# Side-chain requirements of a binder for a DUF4258 domain-containing protein

A lone tryptophan, set in a helix rich in lysine and arginine, marks one end of the site on this archaeal DUF4258 domain-containing protein. The site continues across neighbouring strands to a histidine-bearing helix. The binder is a 76-residue helical miniprotein.

Target sequence: MDKEELEEKLKRASEIKFTNHSLFQMKARHIPKDTIVEFVRNERPFDFTIEKDPRGKKYTIGYRISNSRDQYITLKFKNEDIYIITAIISSKKVIDKIRKRLGRWRKKRM

Starting binder: ERSFFSPEEIRERRAEFQEALEDVLDFVEELLKKAGSAEDAEDIIAFAQQLYDDLYEHFFGDREIEELLEEEEEEQ

The two are predicted to dock like this:
């Protein structure tokens, strides 16, 4: 999947839904729900990664907030809806480090 | 099916999650000791937040999504 295919898939999605965990963590992180909806609906990602596993694909997508801060959103697609798994705010260039660390944790704990 | 996990499986998963979380906190503490600026510390915290959420999703995430899907009456 390339970036253009991801953008089309995000655009076609019917609803954006949030898990209870994601809402709880976003509140603690001071990330408004409406901000996530706005990014997913109206902004173009600058980068993304896909993690594939038997339970489906997970997309971690980066959106620019400013020159020094990015919004990272992790989501899944199910039944033409988007399910938000996590959202964080970080500086640029953390997306690859996140994926490497997660791979190590999964192998170690599984 | 009534549930993905039995009460015993949930307790076991919580224990594994707790052990993994302790490892994450130790690693984050080491990184923060080496942070050279407030911006570095903020990035380390964001990285830890992402790790925590992905760890939680690994152990419990399918249950949350499937509960949301079951609210859509279309499938019984």
């Amino acid at each position: 999947m390339d970036k253009e295919e991801l953008e089309e898939k995000l655009k076609r999605a019917s609803e954006i839904k949030f898990t209870n965990h994601s809402l709880f963590q976003m509140k603690a992180r001071h990330i408004p729900k409406d901000t996530i909806v706005e990014f997913v609906r109206n902004e173009r990602p600058f980068d993304f990664t896909i993690e594939k596993d038997p339970r489906g694909k997970k997309y971690t997508i980066g959106y620019r907030i400013s020159n020094s801060r990015d919004q990272y959103i992790t989501l899944k697609f199910k039944n033409e809806d988007i399910y938000i798994i996590t959202a964080i705010i970080s500086s640029k260039k953390v997306i690859d480090k996140i994926r490497k660390r997660l791979g190590r944790w999964r192998k170690k704990r599984m | 099916e009534r549930s993905f996990f039995s009460p015993e499986e949930i307790r076991e998963r919580r224990a594994e999650f707790q052990e993994a979380l302790e490892d994450v906190l130790d690693f984050v503490e080491e990184l923060l000791k080496k942070a050279g600026s407030a911006e570095d510390a903020e990035d380390i915290i964001a990285f830890a937040q992402q790790l925590y959420d992905d760890l939680y999703e690994h152990f419990f995430g399918d249950r949350e999504i499937e509960e949301l899907l079951e609210e859509e009456e279309e499938e019984q």

All structures and outcomes here come from computation, and none has been checked by experiment. Each variant is compared with the working design, the best so far. Substituted residues belong to the binder, and their contact partners to the target.

## D54->H/D62->G

In the binder's second helix, D54 pairs with target K58 and touches L102, while D62 pairs with R55 and K76. Replacing both is predicted to be harmful. No reliable complex emerges, plausibly because acids are withdrawn from a basic surface.

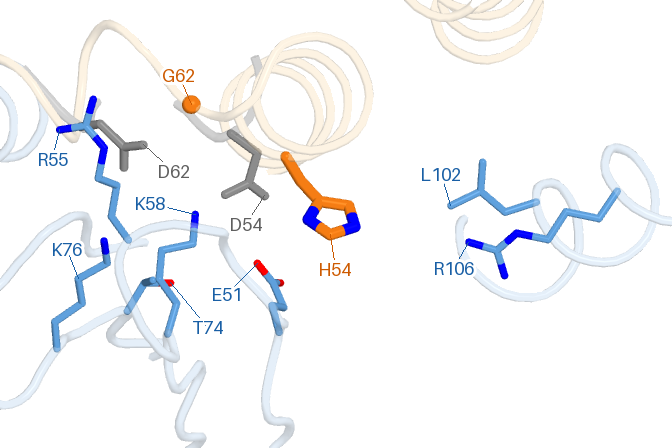
D54->H/D62->G near target R55, K58 and K76, with old side chains gray, new ones orange and target residues blue. These views use one predicted model apiece and draw its polar contacts as dashes; the text follows the consensus of the predictions, so the two can differ.

## L51->W/Y56->E/E57->R/I65->K

Along the same helix, L51 contacts target L102, Y56 meets H21, E57 pairs with R55, K58 and K76, and I65 lies against K78 and Y83. The variant scores below the working design. Its placement is uncertain; new positive charges facing lysines are one possible cause among several.

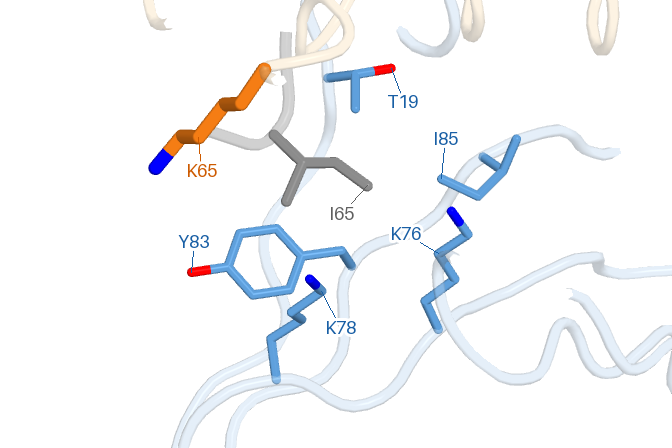
I65->K, overlaid on the earlier pose, near target K78 and Y83.

## E57->D

This substitution shortens E57, which touches target I85 besides its basic partners. Predicted affinity is higher, and the variant becomes the working design. D57 gives up R55 but retains K58, K76 and I85, while binder E64 gains a hydrogen bond to the N20 backbone. The shorter acid may let the helix seat better.

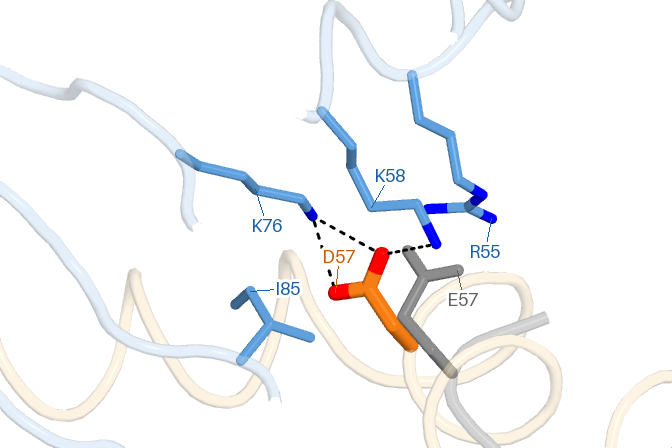
E57->D among target R55, K58, K76 and I85.

## H58->F/E72->T

The backbone of H58 hydrogen-bonds to target R55, and E72 pairs with K17 despite the nearby E15. Predicted affinity is lower. F58 preserves the backbone bond, but T72 only grazes K17, so the lost salt bridge may be responsible.

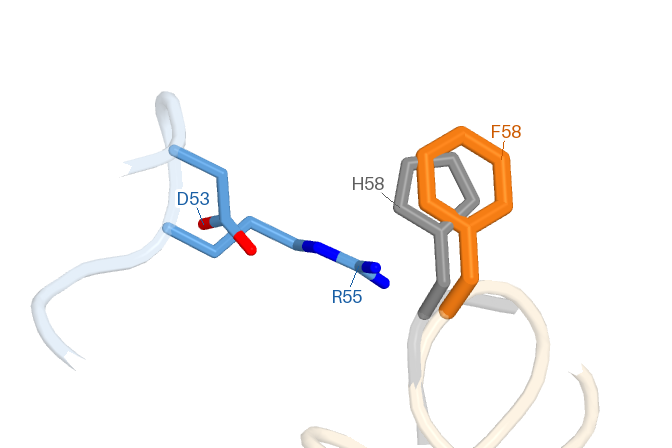
H58->F beside target D53 and R55.

## E64->S

E64 lies against target T19 and H21 and hydrogen-bonds to the backbone of N20 and H21. Serine is predicted to be very harmful. The model cannot place this binder with confidence, suggesting that glutamate's reach and charge matter where backbone amides are exposed at the start of a target helix.

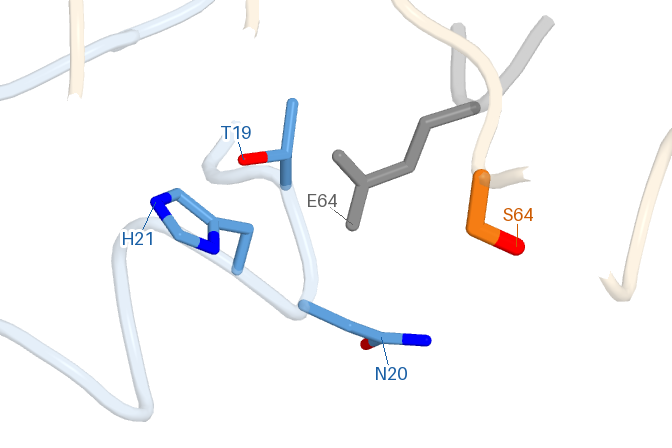
E64->S, overlaid on the earlier pose, with target T19, N20 and H21.

## E64->T/I65->V

Here E64, with those backbone bonds, changes alongside I65, the neighbour of target K78 and Y83. The pair scores below the working design. T64 shifts to K17, F18 and Y83, V65 shifts to N20, and binder D62 loses its salt bridges. Without the glutamate's hydrogen bonds, this segment apparently slips.

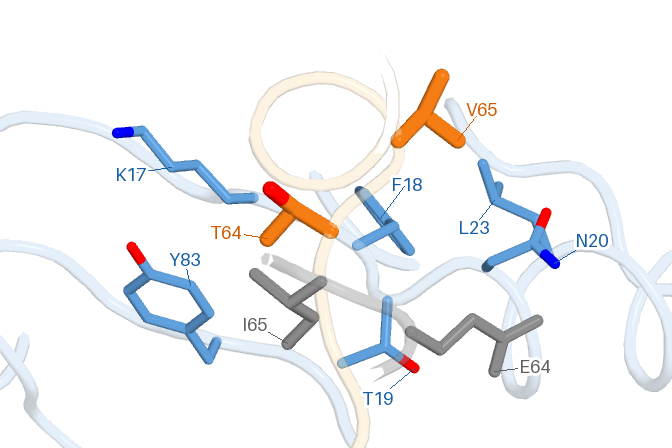
E64->T/I65->V near target K17, F18, N20 and Y83, with the old binder overlaid on the new pose.

## D43->E/F47->L/Q50->I/E71->L

D43 touches target V94, F47 touches I98, and Q50 meets I88 while hydrogen-bonding to T74; E71 has no lasting partner. The combination is predicted to be helpful and is carried forward. E43 adds a salt bridge to K97, L47 reaches I98, R101 and L102, and I50 spans I88 and I98, while L71 remains unengaged. Fuller hydrophobic packing and the new charge pair could both contribute.

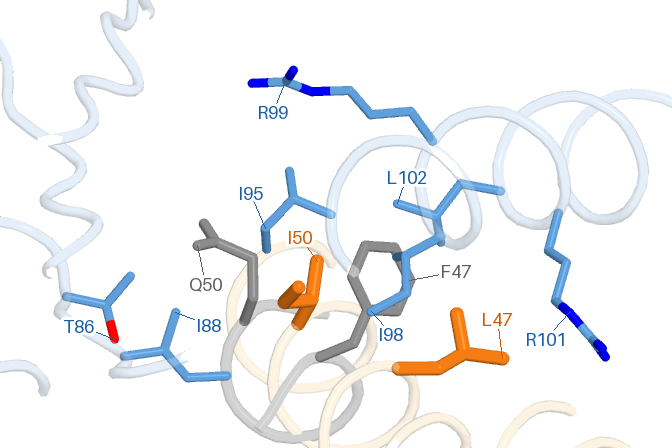
Q50->I/F47->L against target I88, I98, R101 and L102.

## V24->W/L47->V

V24, in the first helix, rests against target W105, while L47 covers I98, R101 and L102. Predicted affinity falls. W24 still meets W105, but V47 retains only I98, so valine may be too short for this patch.

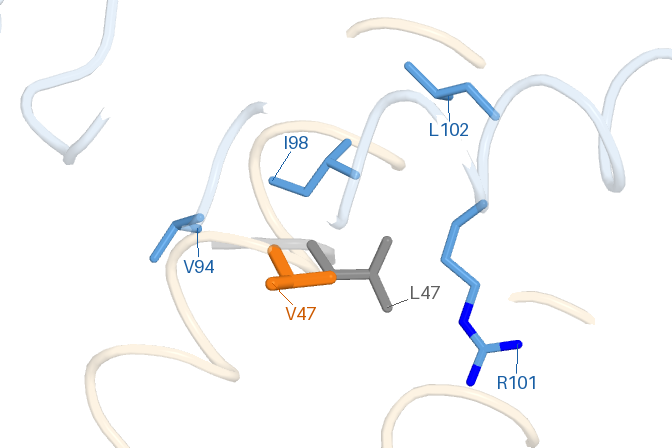
L47->V facing target I98, R101 and L102.

## D57->G

D57 bridges target K58 and K76 and touches I85. With glycine, the variant scores far below the working design. No dependable pose remains, probably because glycine both removes the charge and loosens the helix.

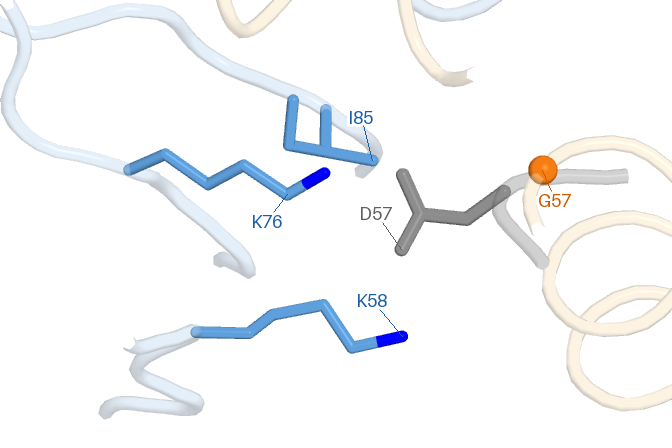
D57->G, overlaid on the earlier pose, with target K58, K76 and I85.

## Q49->L

Q49 lies against target R29 and I88. Leucine is predicted to be harmless but no improvement, so glutamine stays. L49 merely brushes both residues, suggesting that these contacts contribute little.

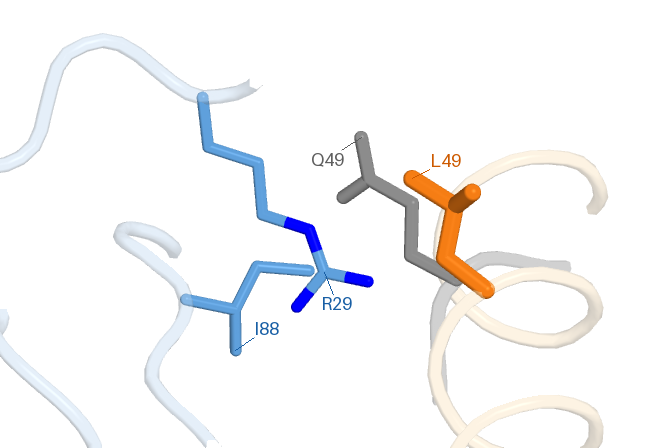
Q49->L beside target R29 and I88.

## E19->T/F27->Y/E43->A/I65->T

E19 grazes target R109, F27 meets W105, E43 touches V94 and pairs with K97, and I65 contacts Y83. Predicted affinity is much lower. T19 disengages, Y27 keeps W105, A43 touches K97 without a salt bridge, and T65 meets K78 and Y83. Elsewhere, binder D40 takes over the pairing with K97, but D62 loses K76 and E64 loses N20. These scattered losses may add up, and no single substitution can be blamed.

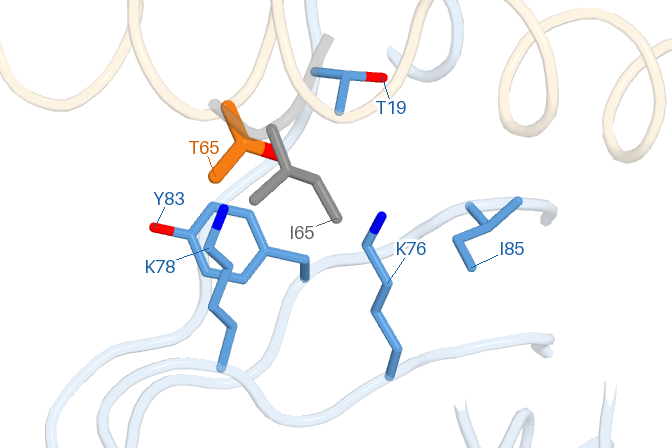
I65->T near target K78 and Y83.

## A20->E/E39->F

A20 in the first helix only skims target W105 and R109, as E39 in the connecting loop skims K93. This variant scores above the working design and replaces it. E20 pairs with R109, and F39 nestles against K97, I98 and R101. Both suit the basic helix, whose long side chains offer charged tips to an acid and nonpolar stems to a ring.

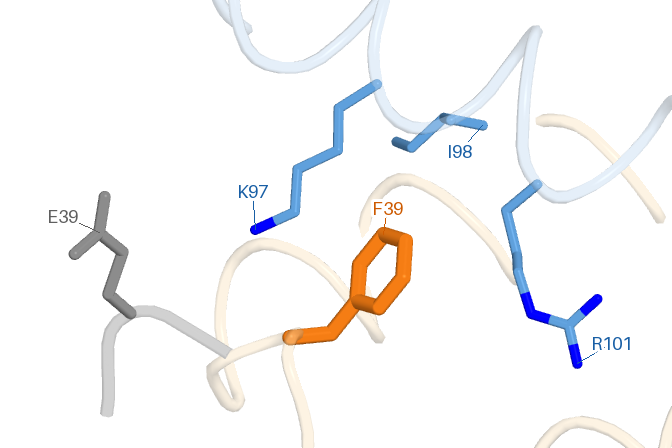
E39->F against target K97, I98 and R101, with the old binder overlaid on the new pose.

## I65->E/L69->P

I65 contacts target K76 and Y83, and L69 contacts K78. The substitutions are predicted to be strongly harmful. The binder's position becomes uncertain; proline probably disturbs the helix, and glutamate may replace isoleucine's packing poorly.

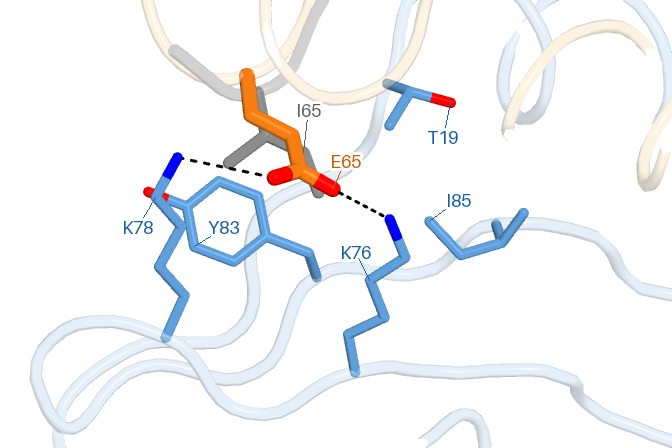
I65->E near target K76, K78 and Y83.

## L47->M/D53->F

L47 touches target I98 and L102, while D53 hydrogen-bonds to H21 and T86 and pairs with R29. Predicted affinity drops sharply. No convincing complex forms. Phenylalanine cannot supply those polar bonds, making it the likelier cause, although methionine is not tested alone.

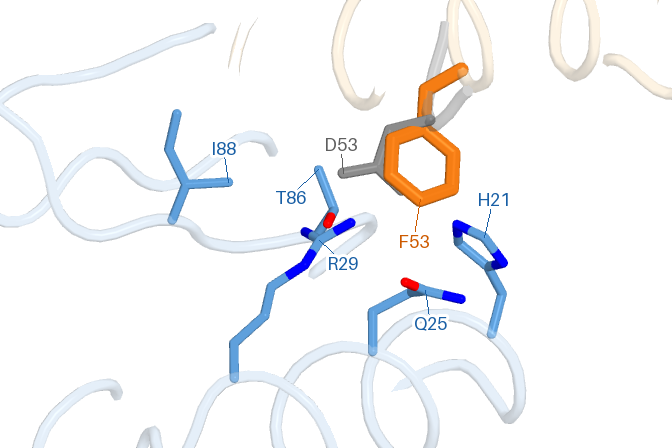
D53->F, overlaid on the earlier pose, with target H21, R29 and T86.

## D23->E/Y52->F

D23 pairs with target R109, and Y52 lies against H21 and Q25. The variant scores about level with the working design and is not adopted. E23 and F52 keep the same partners, so acid length and the tyrosine hydroxyl seem unimportant here.

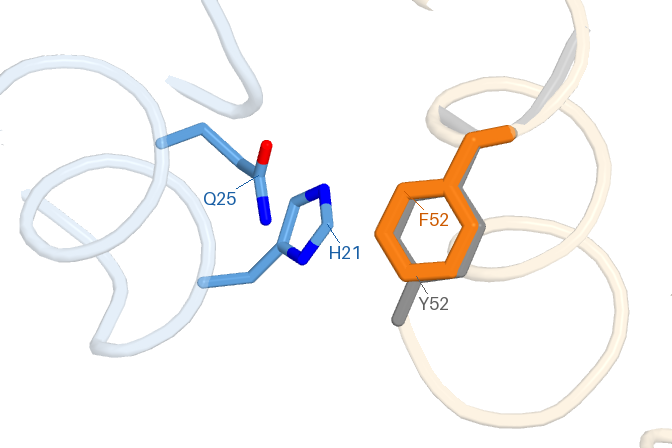
Y52->F beside target H21 and Q25.

## F27->V

F27 extends from the first helix to target R101 and W105. Valine is predicted to be very harmful. The pose is no longer reliable, presumably because a small branched side chain cannot cover the surface that the ring does.

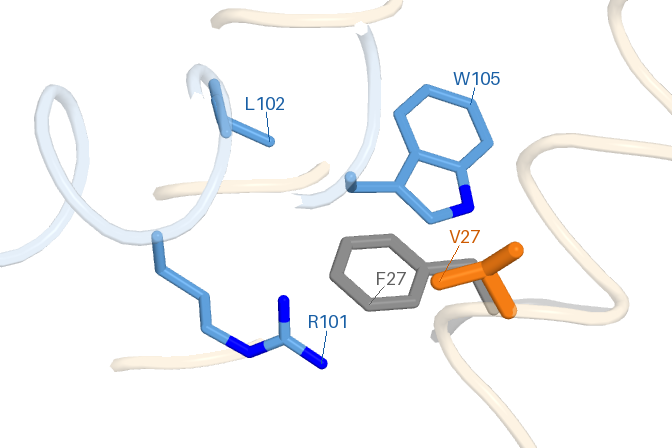
F27->V, overlaid on the earlier pose, with target R101 and W105.

## E43->D/D53->T

E43 touches target V94 and pairs with K97, while D53 engages H21, R29 and T86. The pair scores far below the working design. The model finds no settled placement. Threonine cannot form the R29 salt bridge, which may explain this, though the shorter acid at 43 could contribute.

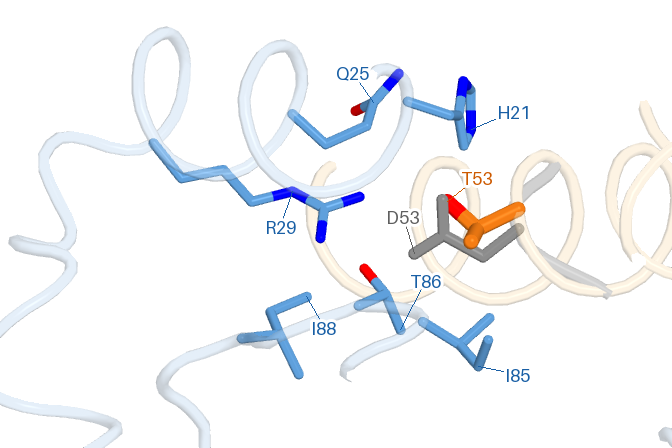
D53->T near target H21, R29 and T86.

## A38->G/D62->E

The backbone of loop residue A38 hydrogen-bonds to target K97, and D62 pairs with R55 and K76. Predicted affinity is higher, and both substitutions enter the working design. G38 keeps the backbone bond, whereas E62 touches R55 but forms neither salt bridge. The contacts do not explain the gain.

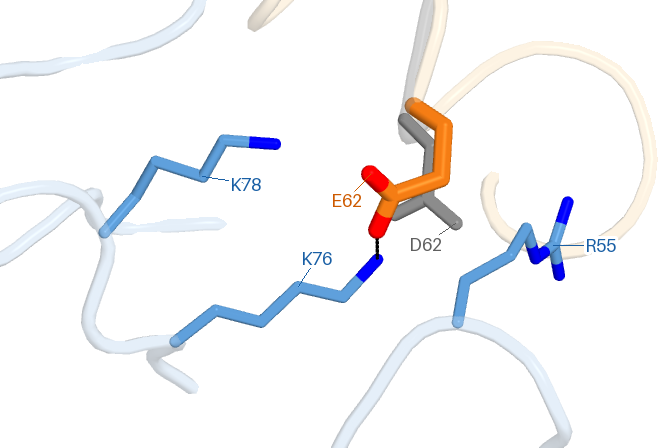
D62->E near target R55, K76 and K78.

## V24->A/A46->T

V24 has only marginal contact with target W105, as does A46 with I88 and I98. The change is predicted to be harmless, without benefit, and is not retained. A24 remains marginal and T46 meets I98, a gain perhaps offset as binder Q49 loses I88 and I65 loses K78.

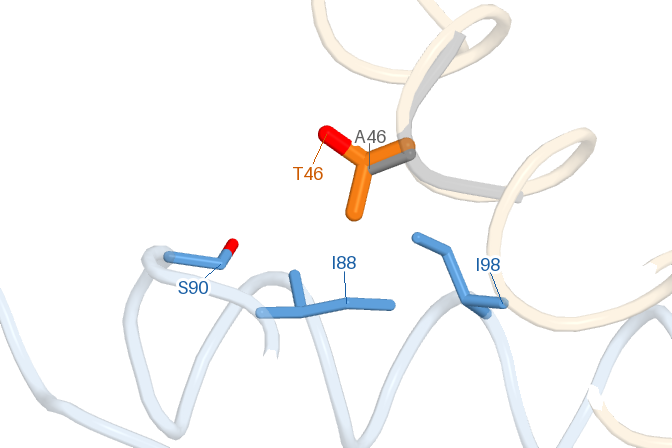
A46->T near target I88, S90 and I98.

## The resulting design

The best design carries A20->E/A38->G/E39->F/D43->E/F47->L/Q50->I/E57->D/D62->E/E71->L. It scores far above the starting binder, and its interface is modelled with confidence.

Final binder: ERSFFSPEEIRERRAEFQEELEDVLDFVEELLKKAGSGFDAEEIIALAQILYDDLYDHFFGEREIEELLELEEEEQ

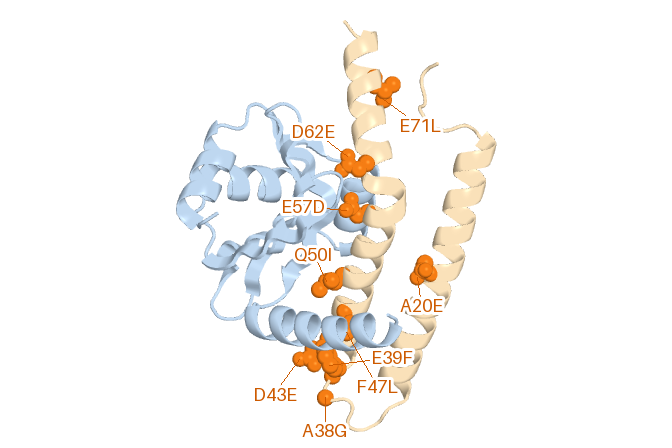
The whole final complex, with the target pale blue, the binder pale orange and side chains that differ from the start as orange spheres.

## What this target wants from a binder

The predictions favor a hydrophobic patch flanked by well-placed acids. The clearest evidence, from single substitutions, supports an aromatic ring at binder position 27 against target R101 and W105, aspartate at 57 between K58 and K76, and glutamate at 64 against the backbone around H21.

Combined substitutions give less direct support for binder F39, L47 and I50 around target I98, for D53 among H21, R29 and T86, and for acids at 20, 43 and 72 facing R109, K97 and K17. Isoleucine at 65, beside target Y83, appears worth keeping, although it is never changed alone. Binder positions 23, 24, 46, 49 and 52 tolerate modest changes.

The predictions disfavor small side chains at binder positions 27, 47 and 64, loss of the acid at 53 or 57, positive charges facing the target's lysines, and glycine or proline within the second helix.